# Redesigning a nanobody against Gp182

The target, Gp182: MSSEETTGMKEIALTVLGHTNFNYSYHGSLDSYVISDPDSGKIILAVARERVLDIEKDIRARRYHFEL

The starting nanobody (both chains are numbered sequentially): QVQLVESGGGVVQTGDSLMLSCTVSGHTFSTLNMGWFRQTPRKQREFVAAIDSNGALIIYGNSVKGRFTVSRDNAKNMVYLRMNSLKPEDTAVYFCAVDRLRGLLTTTAGLYGYWGQGTQVTVSS

Co-folded model of the target and the binder:
Amino acid sequence: MSSEETTGMKEIALTVLGHTNFNYSYHGSLDSYVISDPDSGKIILAVARERVLDIEKDIRARRYHFEL
Amino acid sequence: QVQLVESGGGVVQTGDSLMLSCTVSGHTFSTLNMGWFRQTPRKQREFVAAIDSNGALIIYGNSVKGRFTVSRDNAKNMVYLRMNSLKPEDTAVYFCAVDRLRGLLTTTAGLYGYWGQGTQVTVSS
């Protein structure tokens, strides 16, 4: 992961999951950057490689939101 | 507001195939990420599969990978779960759910905002 993509994934983790203490990796089978549980290795969240920087931009501009 | 209706559950034999459908209304379906989860009485909801709004990103749970296929038809507002090589341990209530994380796909049930009522799948040995 590039330095910019690592920063973007941490911003996503903080916004969506409330903290950044996760494993961050690229998964070729998913063509995605993946946030996984450091203890179990299970995937928690995946972001398509091409979308990471766009989502980070939306978060920084306060344009990203979701409904639960 | 968003409503989800699962269908296609039933009683089948070990080794059979079954396809579940979920119809989604009350929102623009093409913007929604969709998940399938399953529940047995003694366990927490287990992640089964998820598919993003355009079908480009798909995640499977480890216990179903290679046997189950998730797909969607945005023209019909439907998401599907094709279940092949069914086993008794696949017996559960299956739920579809809406995840509205733009560009994000999650395996975490708590991040899904709207849920169907569920459809029972029973696999006899």

All structures and binding outcomes here are computed predictions, not measurements.

## Candidate 1: Tyr112Asp

The starting design is the first reference. Its Tyr112, in the CDR3 loop, only grazes target Leu68. Changing it to aspartate is computed to be highly unfavorable, and no reliable binding pose emerges. So light a contact hardly explains this; the ring may instead support the loop's own shape.

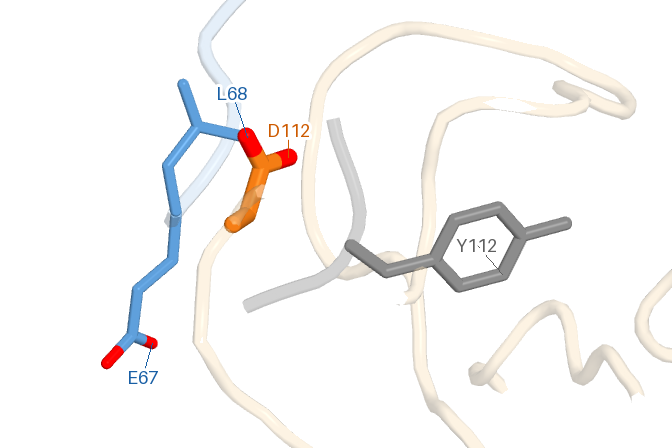
Tyr112Asp is overlaid on the reference pose, with the old side chain gray, the new one orange, and target Glu67 and Leu68 blue. Each close-up shows one of several predicted models, with close polar atoms joined by dashes; the text follows the consensus of the predictions, so the two can differ.

## Candidate 2: Leu105Arg

Leu105 of CDR3 forms a backbone-to-backbone hydrogen bond with Ala46, in a target strand. The arginine candidate is predicted to bind more weakly. The pose shifts, Arg105 holds no lasting contact, and binder Leu104 loses target Leu45. A long, charged side chain probably fits poorly where the backbones meet.

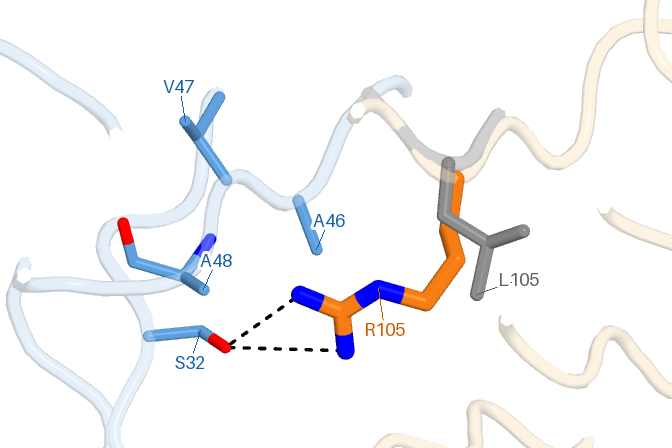
Leu105Arg is shown with target Ser32, Ala46, Val47 and Ala48.

## Candidate 3: Arg100Met + Leu111Pro

In CDR3, Arg100 rests against target Glu67 in a salt bridge, while Leu111 brushes target Val16, Leu17 and Leu68. The pair of changes is inferior by the score and leaves the pose uncertain. Methionine removes the charge pairing and proline restricts the backbone, so either could be responsible.

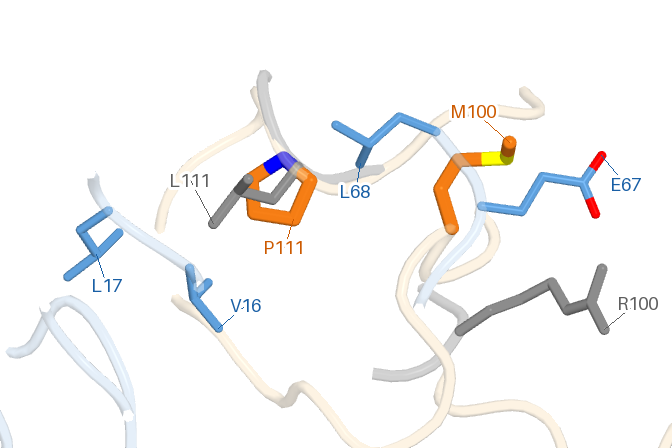
Arg100Met + Leu111Pro is overlaid on the reference pose near target Val16, Leu17, Glu67 and Leu68.

## Candidate 4: Leu105Phe

Phenylalanine now replaces the binder leucine whose backbone bonds to target Ala46. Predicted binding is much weaker, with no dependable pose. Since both a charged and an aromatic replacement fare poorly, limited room beside the strand is a plausible common cause.

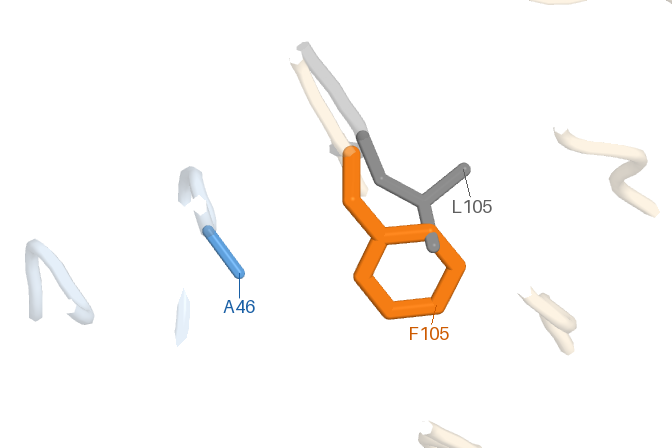
Leu105Phe is shown beside target Ala46.

## Candidate 5: Arg102Pro + Thr108Val

Arg102 of CDR3 lies against target Tyr64 and makes a backbone hydrogen bond to it. It also forms a salt bridge with target Asp58, but sits near the like charge of target Arg51. Thr108, in the same loop, lightly touches target Ile44. This candidate is predicted to bind much more tightly and becomes the reference.

Pro102 keeps both interactions with Tyr64 while shedding the salt bridge and the repulsion. Val108 still only skims Ile44, and binder Leu57 gains contact with target Leu30. Proline may stiffen the loop in a useful shape, although the two changes cannot be credited separately.

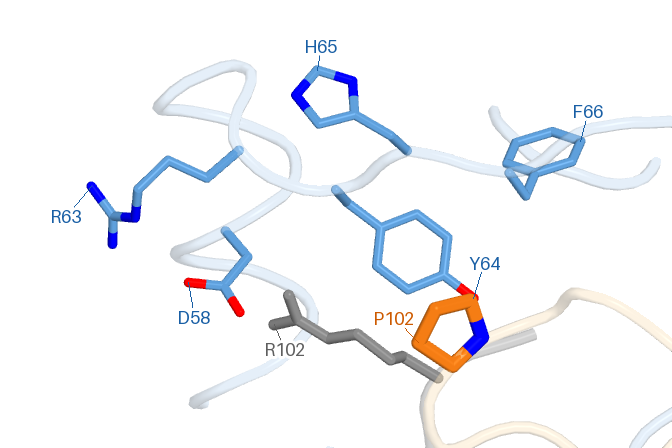
Arg102Pro is shown with target Asp58, Arg63, Tyr64, His65 and Phe66.

## Candidate 6: Leu101Asn + Leu111Phe

Both CDR3 leucines contact Val16 in a target helix, and Leu101 also meets target Phe66. Against the new reference, the candidate is far inferior by the score. Asn101 keeps Phe66 and hydrogen-bonds to the target's Glu67 backbone, while Phe111 reaches target Leu17, Phe66 and Leu68. Neither retains Val16. A polar amide may suit this oily patch poorly, though the added ring could also be at fault.

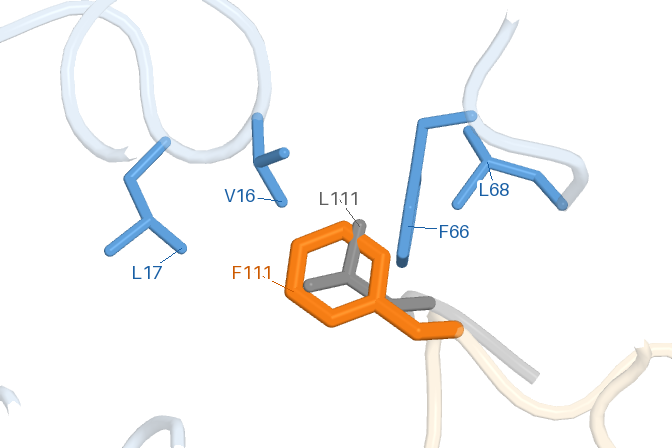
Leu111Phe is shown with target Val16, Leu17, Phe66 and Leu68.

## Candidate 7: Arg100Ala + Leu104Phe

Binder Arg100 pairs with target Glu67, and Leu104 of CDR3 nestles among target Ile12, Leu45, Val47, Ile55 and Tyr64. Changing both is computed to be unfavorable. Ala100 merely grazes target Arg62. Phe104 keeps Leu45 and Ile55 and adds target Ile59, while binder Leu101 also reaches those two isoleucines. The lost salt bridge and the rearranged hydrophobic cluster are both possible causes.

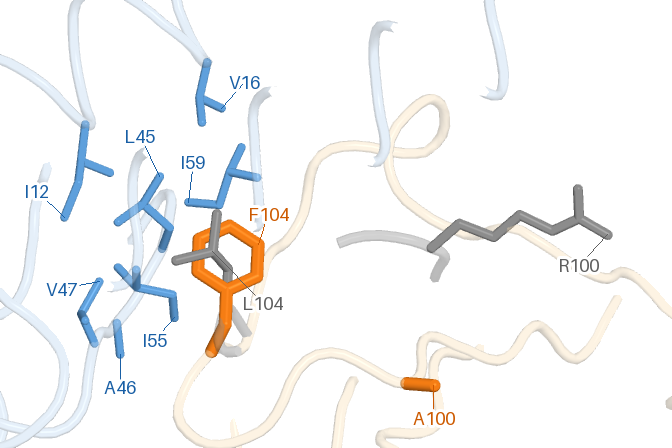
Arg100Ala + Leu104Phe is shown with target residues including Ile12, Leu45, Val47, Ile55 and Ile59.

## Candidate 8: Asn54Asp

Asn54, in CDR2, has no persistent contact with the target. Aspartate is about equal by the score, and the reference stays. Asp54 is likewise unengaged, which probably explains why the added charge matters little. Binder Leu111 loses target Val16 without evident cost.

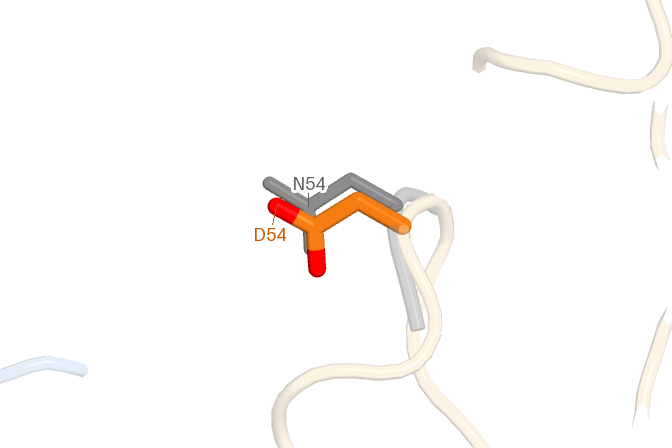
Asn54Asp is shown with no target residue near enough to draw.

## Candidate 9: Ile59Leu + Leu104Gly

Binder Ile59, in CDR2, leans on target Ile43, while binder Leu104 occupies the hydrophobic cluster around target Val47. The candidate is predicted to bind far more weakly. Leu59 meets target Leu30 and Ala46 instead, and Gly104 only brushes target Ala46 and Val47. Elsewhere, binder Leu101 gains target Leu45 and binder Tyr114 gains target Leu68. Removing the side chain from the cluster is the likelier cause, but it is not tested alone.

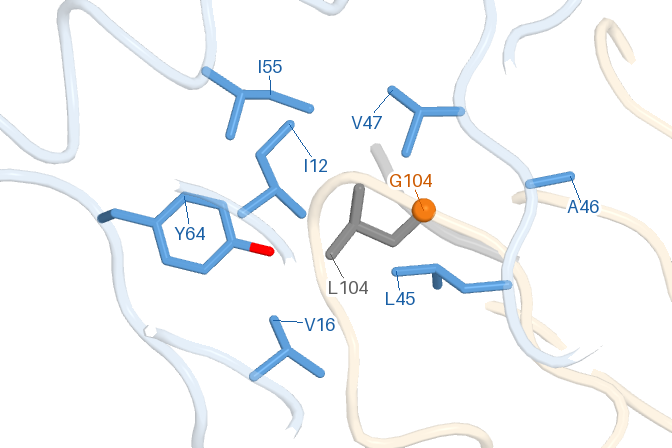
Leu104Gly is shown with target Ile12, Val16, Leu45, Ala46, Val47, Ile55 and Tyr64.

## Candidate 10: Leu57Tyr + Ile58Phe

In CDR2, Leu57 sits against target Leu30 and Ala46, and Ile58 has only a faint contact with Leu30. The two aromatic replacements are computed to be strongly unfavorable. Tyr57 keeps Leu30 but loses Ala46, and Phe58 finds no stable partner. The rings may be too bulky to settle against this surface.

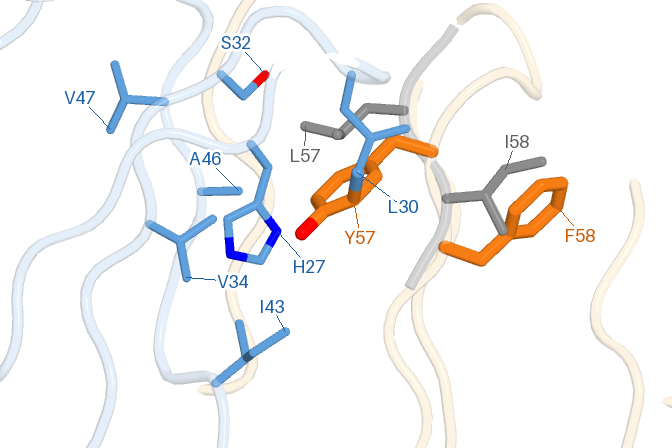
Leu57Tyr + Ile58Phe is shown with target residues including Leu30, Ile43, Ala46 and Val47.

## Candidate 11: Pro102Gly

Binder Pro102 holds target Tyr64 through close contact and a backbone hydrogen bond. With glycine, predicted binding is much weaker. Gly102 loses both interactions and only skims target Arg51. Binder Leu104 lets go of target Val47, while binder Leu101 picks up Tyr64 and binder Asn62 meets target Lys42. Glycine offers no side chain and great flexibility, so proline probably contributes both surface and shape.

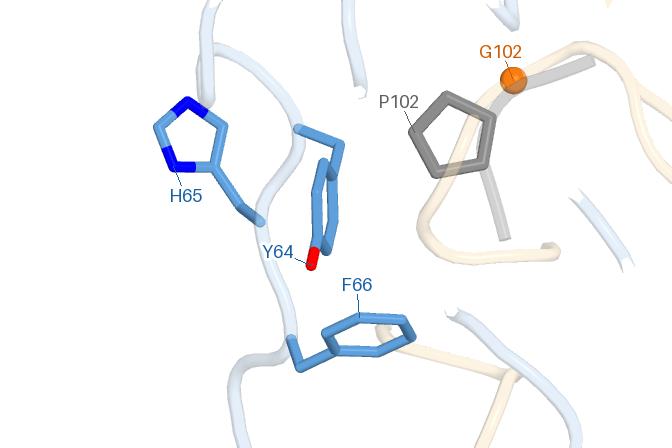
Pro102Gly is shown with target Tyr64, His65 and Phe66.

## Candidate 12: Asp99Ser

Asp99, near the start of CDR3, makes no sustained target contact. The serine candidate is superior by the score and becomes the reference, adding Ser99 to Pro102 and Val108.

Ser99 also stays clear of the target. Binder Leu57 gains target Val47 and binder Arg100 gains target Leu68, while binder Ile59 and Leu111 lose target Ile43 and Val16, respectively. The benefit appears indirect: removing the charge may let the loop settle differently.

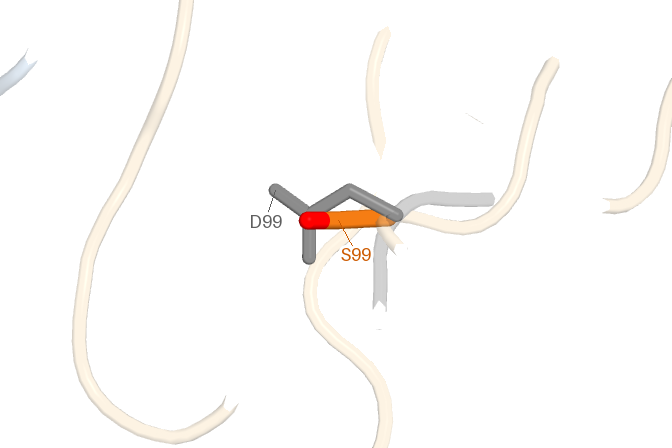
Asp99Ser is shown with no target residue within drawing range.

## Candidate 13: Ser53Trp

Ser53 of CDR2 does not consistently touch the target. Tryptophan is computed to be roughly neutral and is not carried forward. Even this large ring finds no lasting contact, suggesting that the position lies outside the interface.

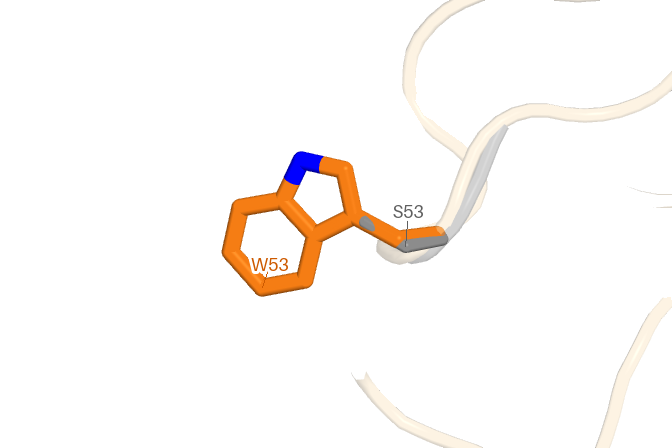
Ser53Trp is shown without target residues, as none is close enough.

## Candidate 14: Leu57Tyr + Leu105Ile

Binder Leu57 now contacts target Leu30, Ala46 and Val47, and binder Leu105 still bonds to the Ala46 backbone. Together these changes are predicted to weaken binding.

Ile105 preserves the bond and adds contact with Ala46, whereas Tyr57 trades Ala46 and Val47 for target Ala48. Binder Leu104 gains target Ile12 and Ile55, and binder Arg100 swaps close packing against target Glu67 for a bond between their backbones. Tyr57 has now lost Ala46 in two unfavorable candidates, making it the likelier culprit, though neither isolates it.

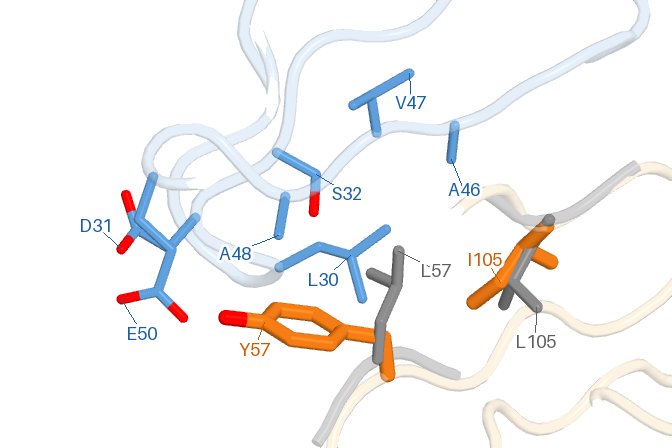
Leu57Tyr + Leu105Ile is shown with target residues including Leu30, Ala46, Val47 and Ala48.

## Candidate 15: Pro102Arg + Leu104Phe

In the reference, binder Pro102 engages target Tyr64, and binder Leu104 rests on target Val47. Restoring the arginine alongside a phenylalanine is far inferior by the score.

Arg102 keeps Tyr64 and hydrogen-bonds to the backbones of target Arg63 and His65. Phe104 spreads across target Ile12, Val16, Leu45, Val47, Ile55 and Tyr64. Binder Arg100 no longer lies against target Glu67 and Leu68, though it gains a backbone bond to Glu67. The many new contacts do not explain the outcome; losing proline's rigidity or crowding the cluster might.

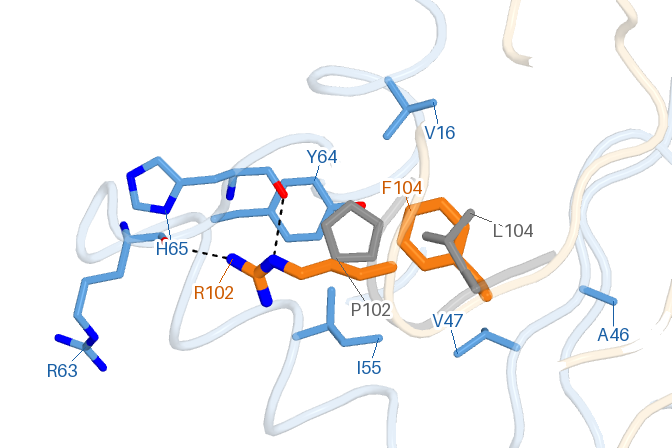
Pro102Arg + Leu104Phe is shown with target residues including Val16, Val47, Ile55, Arg63, Tyr64 and His65.

## Candidate 16: Ile58Val + Leu101Phe

Binder Ile58 grazes target Leu30, while binder Leu101 bridges target Val16 and Phe66. The combination is computed to be very unfavorable. Val58 keeps its light contact, but Phe101 exchanges Phe66 for target Tyr64. Binder Pro102 loses its hydrogen bond to Tyr64, and binder Leu57 and Arg100 lose close contact with target Val47 and Glu67, respectively. The larger ring probably displaces its neighbors, although a contribution from Val58 cannot be excluded.

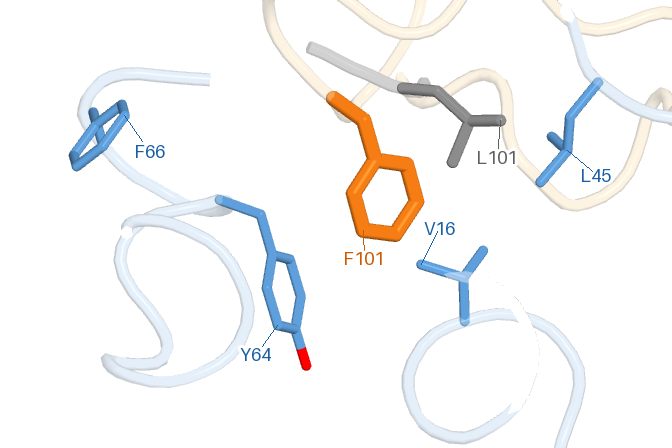
Leu101Phe is shown with target Val16, Leu45, Tyr64 and Phe66.

## Candidate 17: Thr106Glu

Thr106 of CDR3 hydrogen-bonds to the backbone of Ile44 in the target strand. The glutamate candidate is predicted to bind much more weakly, and its pose cannot be placed reliably. Glutamate lacks threonine's short hydroxyl donor and would bring a charge near nonpolar residues, both likely liabilities.

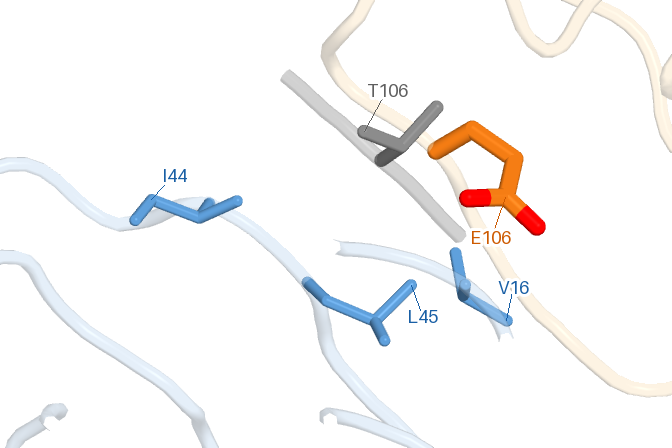
Thr106Glu is shown with target Val16, Ile44 and Leu45.

## Candidate 18: Arg100Lys

Binder Arg100 lies along target Phe66, Glu67 and Leu68 and hydrogen-bonds to the backbones of the latter two. Lysine is about level by the score, so the reference keeps arginine. Lys100 retains contact with Phe66 and Leu68 but loses Glu67 and the hydrogen bonds, while binder Leu104 gains target Ile12 and Ile55. A long, positively charged side chain may matter more than those particular bonds.

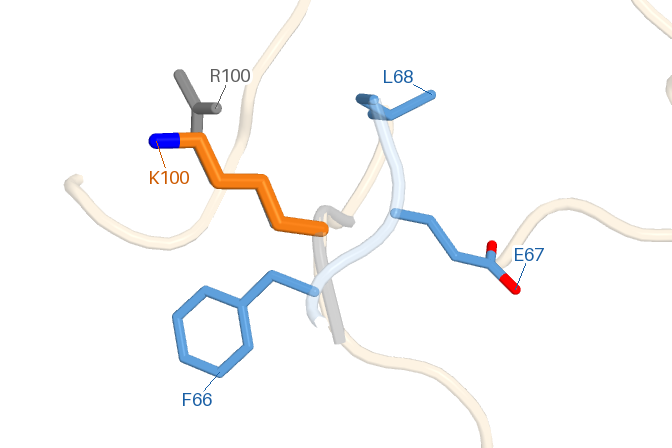
Arg100Lys is shown with target Phe66, Glu67 and Leu68.

## The resulting design

The best design is candidate 12, which carries Asp99Ser + Arg102Pro + Thr108Val. It is predicted to bind much more tightly than the starting nanobody, with a confidently modelled interface.

Its sequence: QVQLVESGGGVVQTGDSLMLSCTVSGHTFSTLNMGWFRQTPRKQREFVAAIDSNGALIIYGNSVKGRFTVSRDNAKNMVYLRMNSLKPEDTAVYFCAVSRLPGLLTTVAGLYGYWGQGTQVTVSS

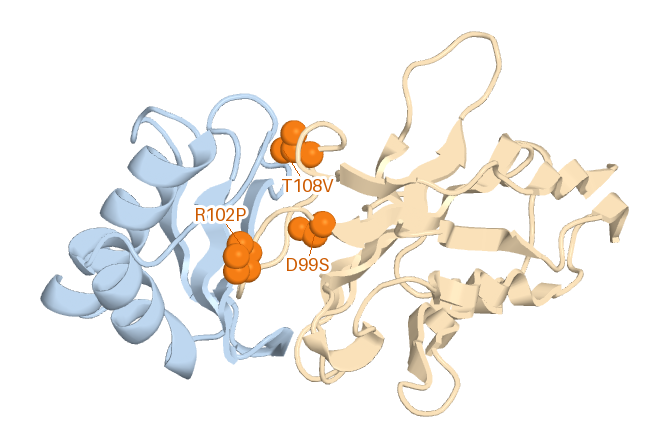
The final complex shows the target in pale blue, the binder in pale orange and the changed side chains as orange spheres.

## What Gp182 wants from a binder

The predictions favor a CDR3 that runs along the target's Ile43 to Ala46 segment. Binder Leu105 bonds to the Ala46 backbone, Thr106 to that of Ile44, and Thr107 to those of Ile43 and Ile44. Position 105 appears to need a moderate aliphatic side chain rather than arginine or phenylalanine, and position 106 favors threonine's hydroxyl over glutamate's charge.

Leucine is the favored fit for the hydrophobic surfaces: binder Leu101 against target Val16 and Phe66, Leu104 against target Val47, and Leu57 against target Leu30, Ala46 and Val47. Every candidate with an aromatic residue at these positions is computed to be unfavorable, as are those with Asn101 or Gly104, though all include a second change.

Along the target's Tyr64 to Leu68 loop, the predictions favor proline at binder position 102, where flexible glycine should be avoided, and arginine or lysine at 100. Residues with little or no target contact can still count: serine is preferred to aspartate at 99, and tyrosine strongly to aspartate at 112, while the changes tried at 53 and 54 make little difference.